# Recognition of ribosomal protein L22e by a nanobody

The target is ribosomal protein L22e from the rust fungi (Pucciniales), possibly a single domain of it: MTSKAAVSHKFFVDFKKPASDGVFDGPAFEKFLHDRIKVDGRAGQLGDKIKIQSEGVHKLSVSSTIPFSKRYLKYLTKKFLKKHQIRNYIRVIASSKNTYELRYFLVDEPDAEEEDDA

The starting nanobody is: QVQLQESGGGLVQAGGSLRLSCAASGSISDSRLWTWYRQAPGKQREWVATMYPSGSLNYASSVEGRFTLSRDNAKNTVYLQMNSLKPEDTAVYYCNLLQGRVRYWGQGTQVTVSS

Co-folded model of the target and the binder:
């Protein structure tokens, strides 16, 4: 029986700091992801292929049995931040292989020259 | 530089109402985020409500339905209308503005709700 290390199909977005400050709305983000993730070209029809789970009030996970990139999750996260007009305050940082963390920009840090990960 | 001045606190009986104001002076941008926090004696500071730059509102579950944010852009002022007040709402209320990646805090205004 051949076994190989699976490429992870589970990613996390950690928003503890901005959510605890009332800047980031975790429940609204979860609904946004559910409504926007496309499966077979159709948004909002995740079936059993994509699972979005809240992990307390500070992060969520996205699990997939189909191709789903970490970069696509970053794109959707930035889109949510832009929709709420908080993109200028919140960075989306790859904190580990499978995790993005939402952090505030530092005080004198220039505006993100868009990290365009389209 | 931005300076914030809270006002409107006071003593009120349970079931009563108060309106808090937070007036900002100085350089105010359109891309600003207003937040109210509160801190009761011996407790950690608690988030109350947020007005996003878009005008969207979010409330802590403990105050939703009773508290309402609004703003007067001509006066660079946000208001927190607090209805159906409870003794557990007793705290110092702090206004916070996030602008230019700097947080500005007011000095706070005391709200006391007697039973």
């Amino acid at each position: 029986m051949t076994s190989k290390a699976a490429v992870s199909h589970k990613f996390f977005v950690d928003f503890k700091k901005p959510a605890s400050d009332g800047v980031f709305d975790g429940p609204a983000f979860e609904k946004f992801l559910h409504d926007r993730i496309k499966v077979d070209g159709r948004a909002g029809q995740l079936g059993d292929k994509i699972k979005i789970q809240s992990e307390g009030v500070h992060k969520l996970s996205v699990s997939s049995t189909i191709p789903f990139s970490k970069r696509y999750l970053k794109y959707l996260t930035k889109k949510f931040l832009k929709k709420h007009q908080i993109r200028n305050y919140i960075r989306v940082i790859a904190s580990s292989k499978n995790t993005y963390e939402l952090r505030y920009f530092l005080v004198d840090e220039p505006d993100a020259e868009e990290e365009d990960d389209a | 530089q931005v300076q914030l001045q809270e006002s409107g606190g006071g003593l009120v009986q349970a079931g009563g109402s108060l309106r808090l104001s937070c007036a900002a002076s100085g350089s105010i941008s359109d891309s600003r985020l207003w937040t109210w926090y509160r801190q009761a004696p011996g407790k950690q500071r608690e988030w109350v409500a947020t007005m996003y730059p878009s005008g969207s509102l979010n409330y802590a579950s403990s105050v939703e339905g009773r508290f309402t944010l609004s703003r007067d852009n001509a006066k660079n002022t946000v208001y927190l209308q607090m209805n159906s007040l409870k003794p557990e709402d007793t705290a110092v209320y702090y206004c916070n503005l996030l602008q230019g990646r700097v947080r500005y805090w007011g000095q706070g205004t005391q709200v006391t709700v007697s039973s």

On the target, the site comprises helical residues S20, D21, K83, H84, I86, N88 and Y89, strand residue Y104, and loop residues G22–D25, Q85 and F105–V107. Numbering is sequential along each chain and follows no antibody scheme.

All structures and binding changes here are computational predictions, not measurements. Each variant is built from and compared with the parent sequence, the best design up to that point.

## S31R+L33P

In the nanobody's CDR1, S31 makes a backbone hydrogen bond to target Y89, and L33 rests against target V23. Substituting both is predicted to be highly damaging. No reliable binding pose emerges. Proline may distort the loop, or arginine may fit poorly, but their effects cannot be separated.

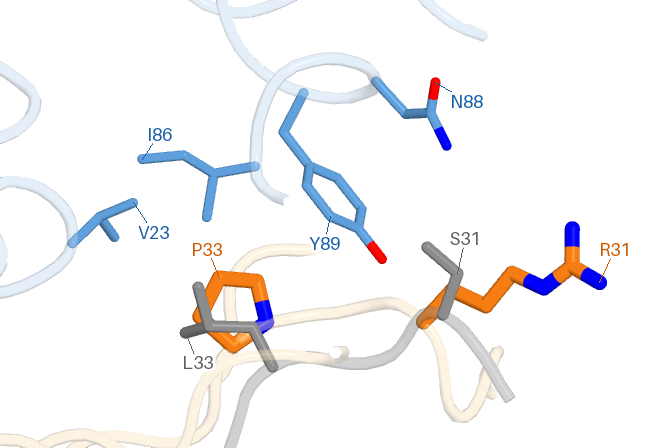
S31R+L33P near target V23, I86, N88 and Y89, with old side chains gray, new ones orange and target residues blue. These views use one predicted model apiece and draw its polar contacts as dashes; a bond that most other predictions lack is treated as absent in the text.

## Y52W

Y52 in CDR2 hydrogen-bonds to the backbone of target G22 and V23 and packs against target V23 and I86. With tryptophan, predicted binding is far weaker, and the complex cannot be modelled with confidence. The indole is larger and lacks tyrosine's hydroxyl, so it probably cannot reproduce this combination of polar and nonpolar contacts.

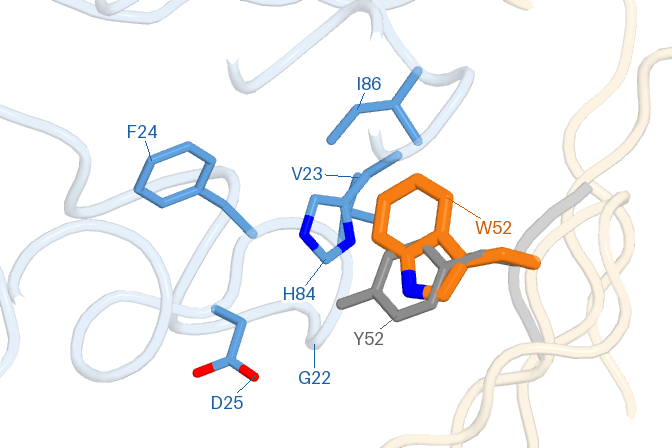
Y52W, superimposed on the parent's pose, with target G22–D25, H84 and I86.

## R32A

R32 in CDR1 only grazes target Y89. Shortening it to alanine is predicted to be advantageous, and the variant becomes the parent sequence. A32 is equally peripheral, while the nanobody's S54 gains packing on target H84 and loses a backbone hydrogen bond to Q85. The benefit may be indirect, as local contacts do not explain it.

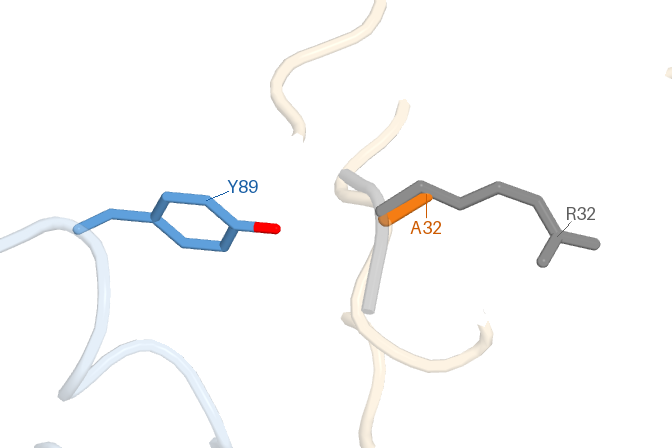
R32A beside target Y89.

## R101S

In the parent, R101 of CDR3 lies against target F105. Serine here brings a large predicted loss. It scarcely reaches target F105 and V107, suggesting that the position needs a side chain long enough to cover this hydrophobic loop.

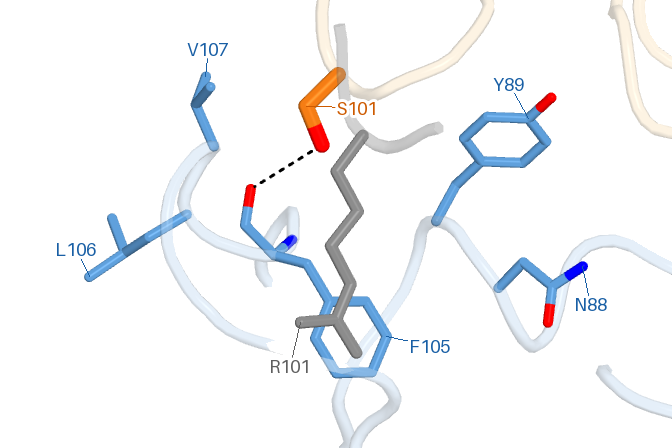
R101S with target N88, Y89 and F105–V107.

## L98P+R103Y

L98 in CDR3 packs on target Y89 and hydrogen-bonds to it through the backbone. R103, in the same loop, forms a salt bridge with target D21 and a hydrogen bond with target Y104. Predicted binding is much weaker for the double substitution, which yields no dependable pose. Proline lacks a backbone NH and tyrosine lacks a positive charge, so either could be responsible.

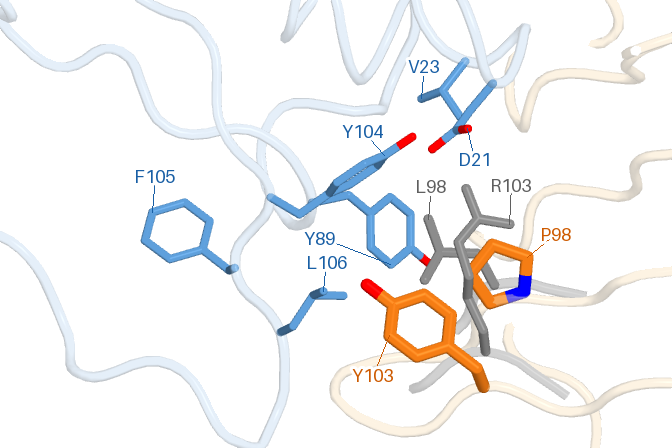
L98P+R103Y, overlaid on the parent's pose, with target D21, V23, Y89 and Y104–L106.

## S31N+N58E

S31 now hydrogen-bonds to target Y89 through both backbone and side chain. N58 in CDR2 touches target D25 and hydrogen-bonds to it. The pair of substitutions gives a large predicted loss, leaving the binding geometry uncertain. Repulsion between glutamate and D25 is a plausible cause, although S31N may contribute.

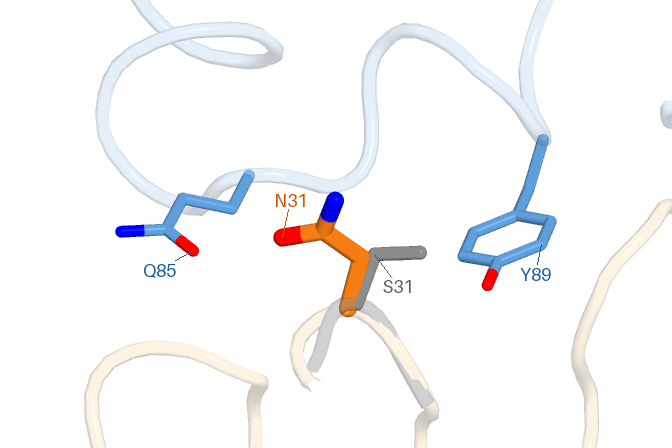
S31N, placed on the parent's pose, near target Q85 and Y89.

## R101K

Lysine replaces the CDR3 arginine that packs on target F105. The substitution is predicted to be tolerated, with essentially no change, and the parent keeps R101. K101 lies along target F105 and L106 and makes a backbone-to-backbone hydrogen bond with V107. A long, flexible, positively charged side chain appears sufficient, even without a guanidinium group.

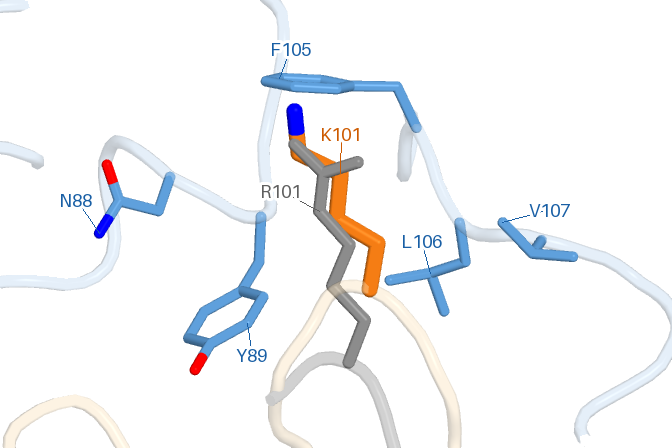
R101K alongside target N88, Y89 and F105–V107.

## T50W

T50 in CDR2 hydrogen-bonds to the backbone of target G22. Tryptophan is predicted to be severely damaging, and no convincing complex is obtained. A small polar residue can approach a glycine backbone closely, whereas a bulky ring probably holds the surfaces apart.

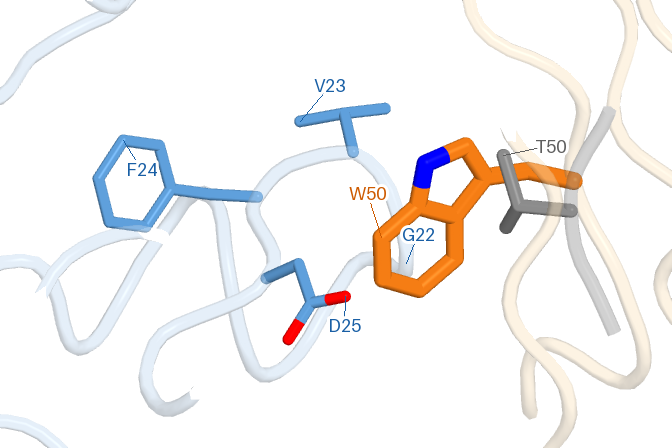
T50W next to target G22–D25.

## S54T

S54 in CDR2 sits against target H84 and Q85. Predicted binding is stronger with threonine, which is carried forward. T54 touches the same residues, and the nanobody's R101 adds packing on target V107. The extra methyl group may improve the fit or steady the loop while preserving the hydroxyl.

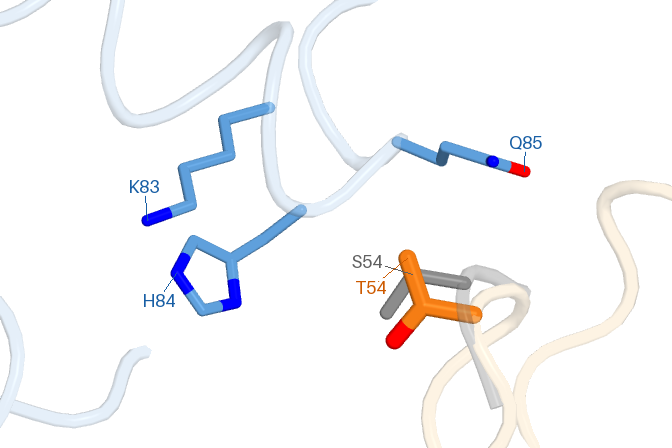
S54T with target K83, H84 and Q85.

## D30Q+R103Y

D30 in CDR1 makes only glancing contact with target Q85, while R103 pairs with target D21 and hydrogen-bonds to Y104. The result is a large predicted loss. Q30 finds no lasting partner, and Y103 packs on target Y104 without either of arginine's polar interactions. The nanobody's S31 also loses its side-chain hydrogen bond to target Y89. The missing salt bridge is the likeliest cause, consistent with L98P+R103Y, though neither variant isolates it.

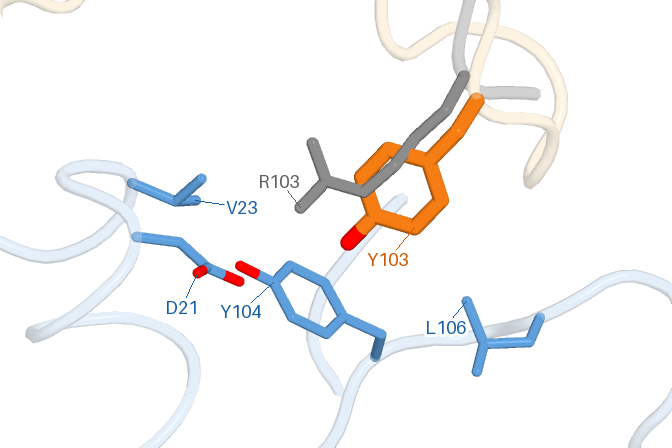
R103Y among target D21, V23, Y104 and L106.

## L33F

Phenylalanine replaces the CDR1 leucine resting on target V23. Predicted binding is far weaker. F33 reaches target I86 and Y89 as well as V23, and framework Y37 gains a hydrogen bond to target D21. However, the nanobody loses the S31 side-chain bond to target Y89, P53 packing on Q85 and T54 packing on H84. The ring seems to win its contacts by displacing its neighbors.

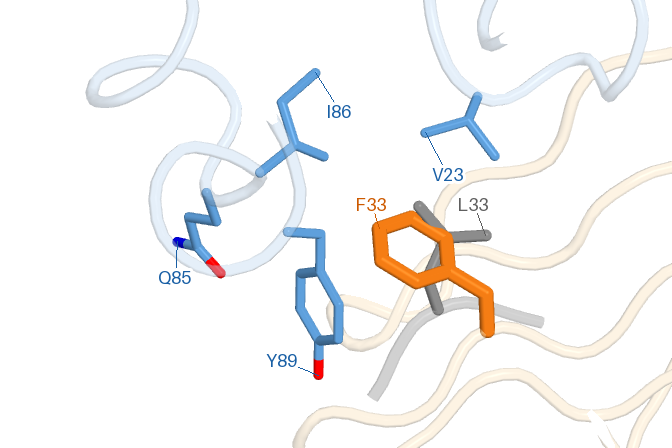
L33F with target V23, Q85, I86 and Y89.

## D30R+L33F

This variant changes both D30, at the fringe of target Q85, and L33, on target V23. It is predicted to be strongly damaging. The nanobody shifts, with F33 on target V23 and Y89 and R30 lacking a stable contact. L98 gains packing on target Y104, but hydrogen bonds from S31 to target Y89 and from Y37 to the target D21 backbone disappear, as does P53 packing on Q85. L33F alone could account for the result, and D30R does not rescue it.

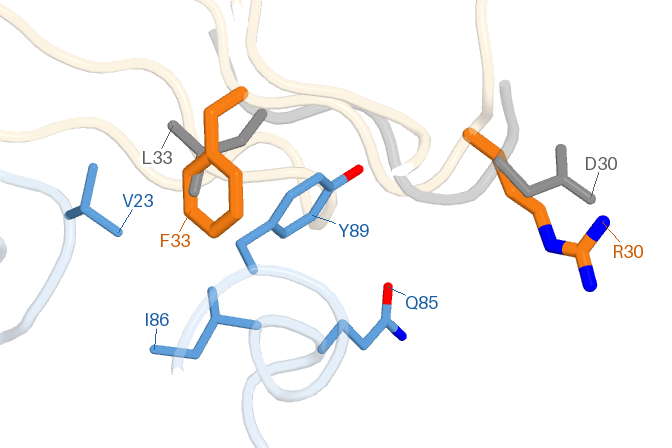
D30R+L33F near target V23, Q85, I86 and Y89.

## S31F+T50N

S31 hydrogen-bonds to target Y89, and T50 to the target G22 backbone. Together the substitutions are predicted to be tolerated, but they offer no clear gain and are not retained. F31 keeps the backbone bond to Y89 and packs on target Q85, while N50 keeps the bond to G22 and packs against it.

Elsewhere, the nanobody's Y52 gains contact with target H84, and N58 bonds to the G22 backbone. Hydrogen bonds from Y37, Y52 and L98 to target D21, G22 and Y89, respectively, are lost. These exchanges may roughly cancel.

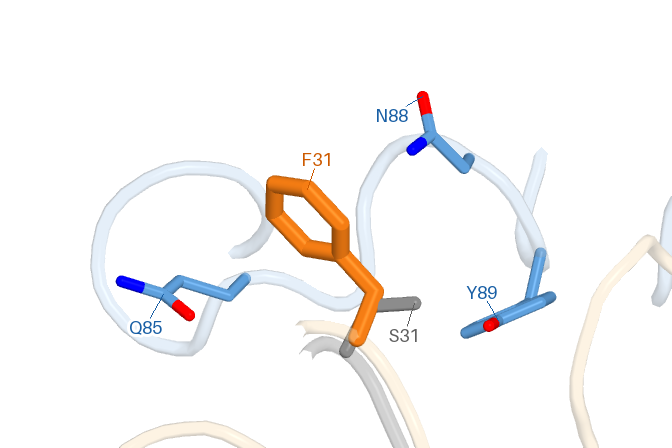
S31F beside target Q85, N88 and Y89.

## L98I+G100N

In CDR3, L98 packs on target Y89 and L106 and makes a backbone hydrogen bond to Y89. G100 only brushes target Y89 and V107. A predicted loss follows the double substitution. I98 retains the packing without the hydrogen bond, and N100 hardly touches Y89. Also lost are Y52 packing on target I86, R101 packing on L106 and the R103 bond to Y104. Either branching near the backbone at 98 or removing the flexible glycine could reshape the loop.

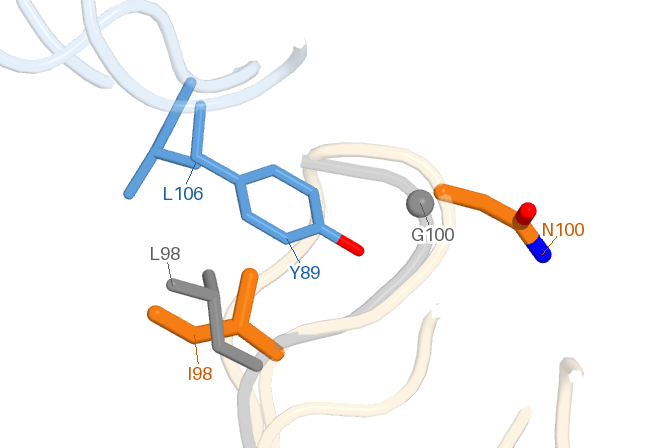
L98I+G100N with target Y89 and L106.

## P53L

P53 in CDR2 packs against target Q85. With leucine, predicted binding is much weaker and no pose is well supported. Proline's compact ring probably both fits the surface and constrains the turn beside the nanobody's Y52.

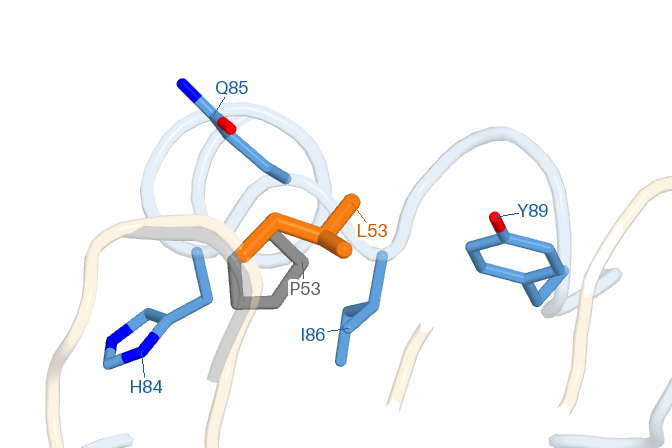
P53L near target H84, Q85, I86 and Y89.

## R101Y

R101 now runs along target F105, L106 and V107, with a backbone-to-backbone hydrogen bond to V107. Tyrosine is predicted to be highly damaging. It packs on target N88 and F105 but gives up L106 and V107. Taken with the serine and lysine variants, this suggests that bulk alone is insufficient, and that flexible reach and perhaps positive charge matter.

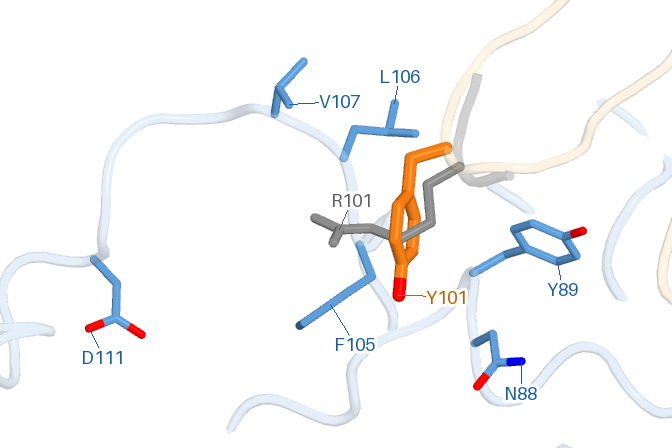
R101Y with target N88, Y89, F105–V107 and D111.

## S31L+Q99N

S31 bonds to target Y89 through backbone and side chain, while Q99 in CDR3 is barely in contact with that residue. The combination gives a predicted gain and becomes the parent sequence. L31 keeps the backbone bond and adds packing on target Q85, as F31 does, and N99 remains marginal. Nonpolar contact may more than compensate for the serine hydroxyl, but neither substitution can be credited alone.

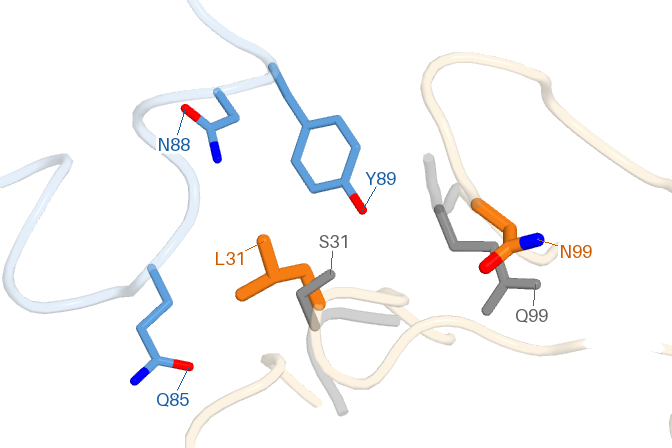
S31L+Q99N around target Q85, N88 and Y89.

## P53T

Threonine replaces the CDR2 proline that rests on target Q85. The predicted loss is large. T53 packs on Q85 and even hydrogen-bonds to it, but the nanobody's T54 leaves target H84, and N58 loses its bond to target D25. As with leucine, the likely cost is the loop geometry that proline maintains.

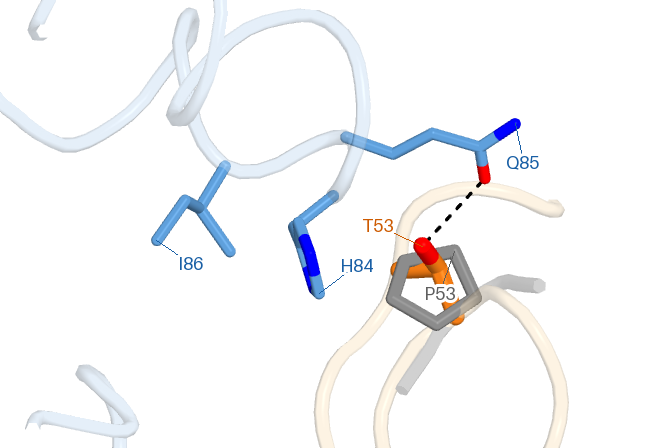
P53T beside target H84, Q85 and I86.

## T54H

T54 in CDR2 contacts target H84 and Q85. Predicted binding is weaker with histidine. H54 packs on Q85 and makes a backbone hydrogen bond to it, but loses H84. Threonine's compact shape apparently suits this edge better than a ring does.

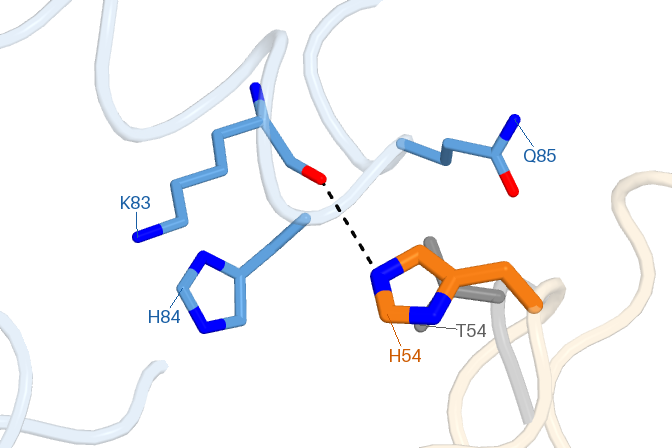
T54H with target K83, H84 and Q85.

## What the target favors

The best design carries S31L+R32A+S54T+Q99N. Its predicted binding is much stronger than that of the starting nanobody, and its modelled interface is moderately confident.

Its sequence is: QVQLQESGGGLVQAGGSLRLSCAASGSISDLALWTWYRQAPGKQREWVATMYPTGSLNYASSVEGRFTLSRDNAKNTVYLQMNSLKPEDTAVYYCNLLNGRVRYWGQGTQVTVSS

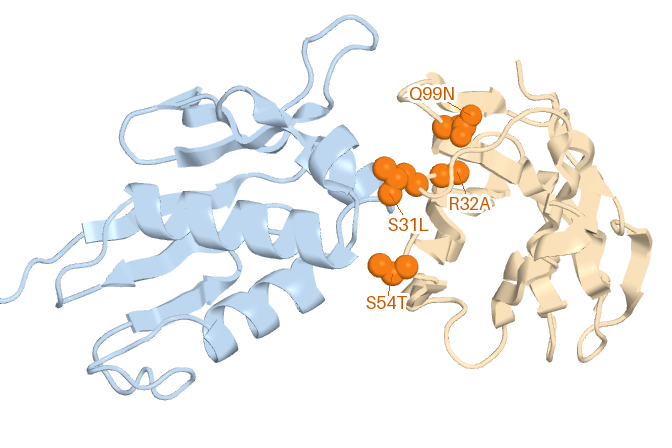
The final complex, with the target pale blue, the nanobody pale orange and side chains that differ from the start as orange spheres.

Around target D21–D25, the predictions favor close packing combined with precise polar contacts. The nanobody supplies leucine at 33 for V23, a small polar residue at 50 for the G22 backbone, and tyrosine at 52 for V23 and I86. R103 and N58 meet target D21 and D25, although both are varied only in pairs. Framework Y37 and W47 also contact this loop but are untested.

At target H84 and Q85, the predictions favor proline at 53 and threonine at 54. Leucines at 31 and 98 hydrogen-bond to target Y89 through their backbones while packing on Q85 and Y89, respectively. Along target F105–V107, position 101 does best with arginine or lysine, and V102 adds contact with V107. Alanine is preferred to arginine at the peripheral position 32.

The predictions disfavor larger rings at 33, 50, 52 and 54, a short or aromatic side chain at 101, and replacing P53. Less certainly, they argue against glutamate facing target D25, removing the positive charge facing D21, and introducing proline at 33 or 98. An added contact is a poor guide on this surface when it costs the nanobody those already in place.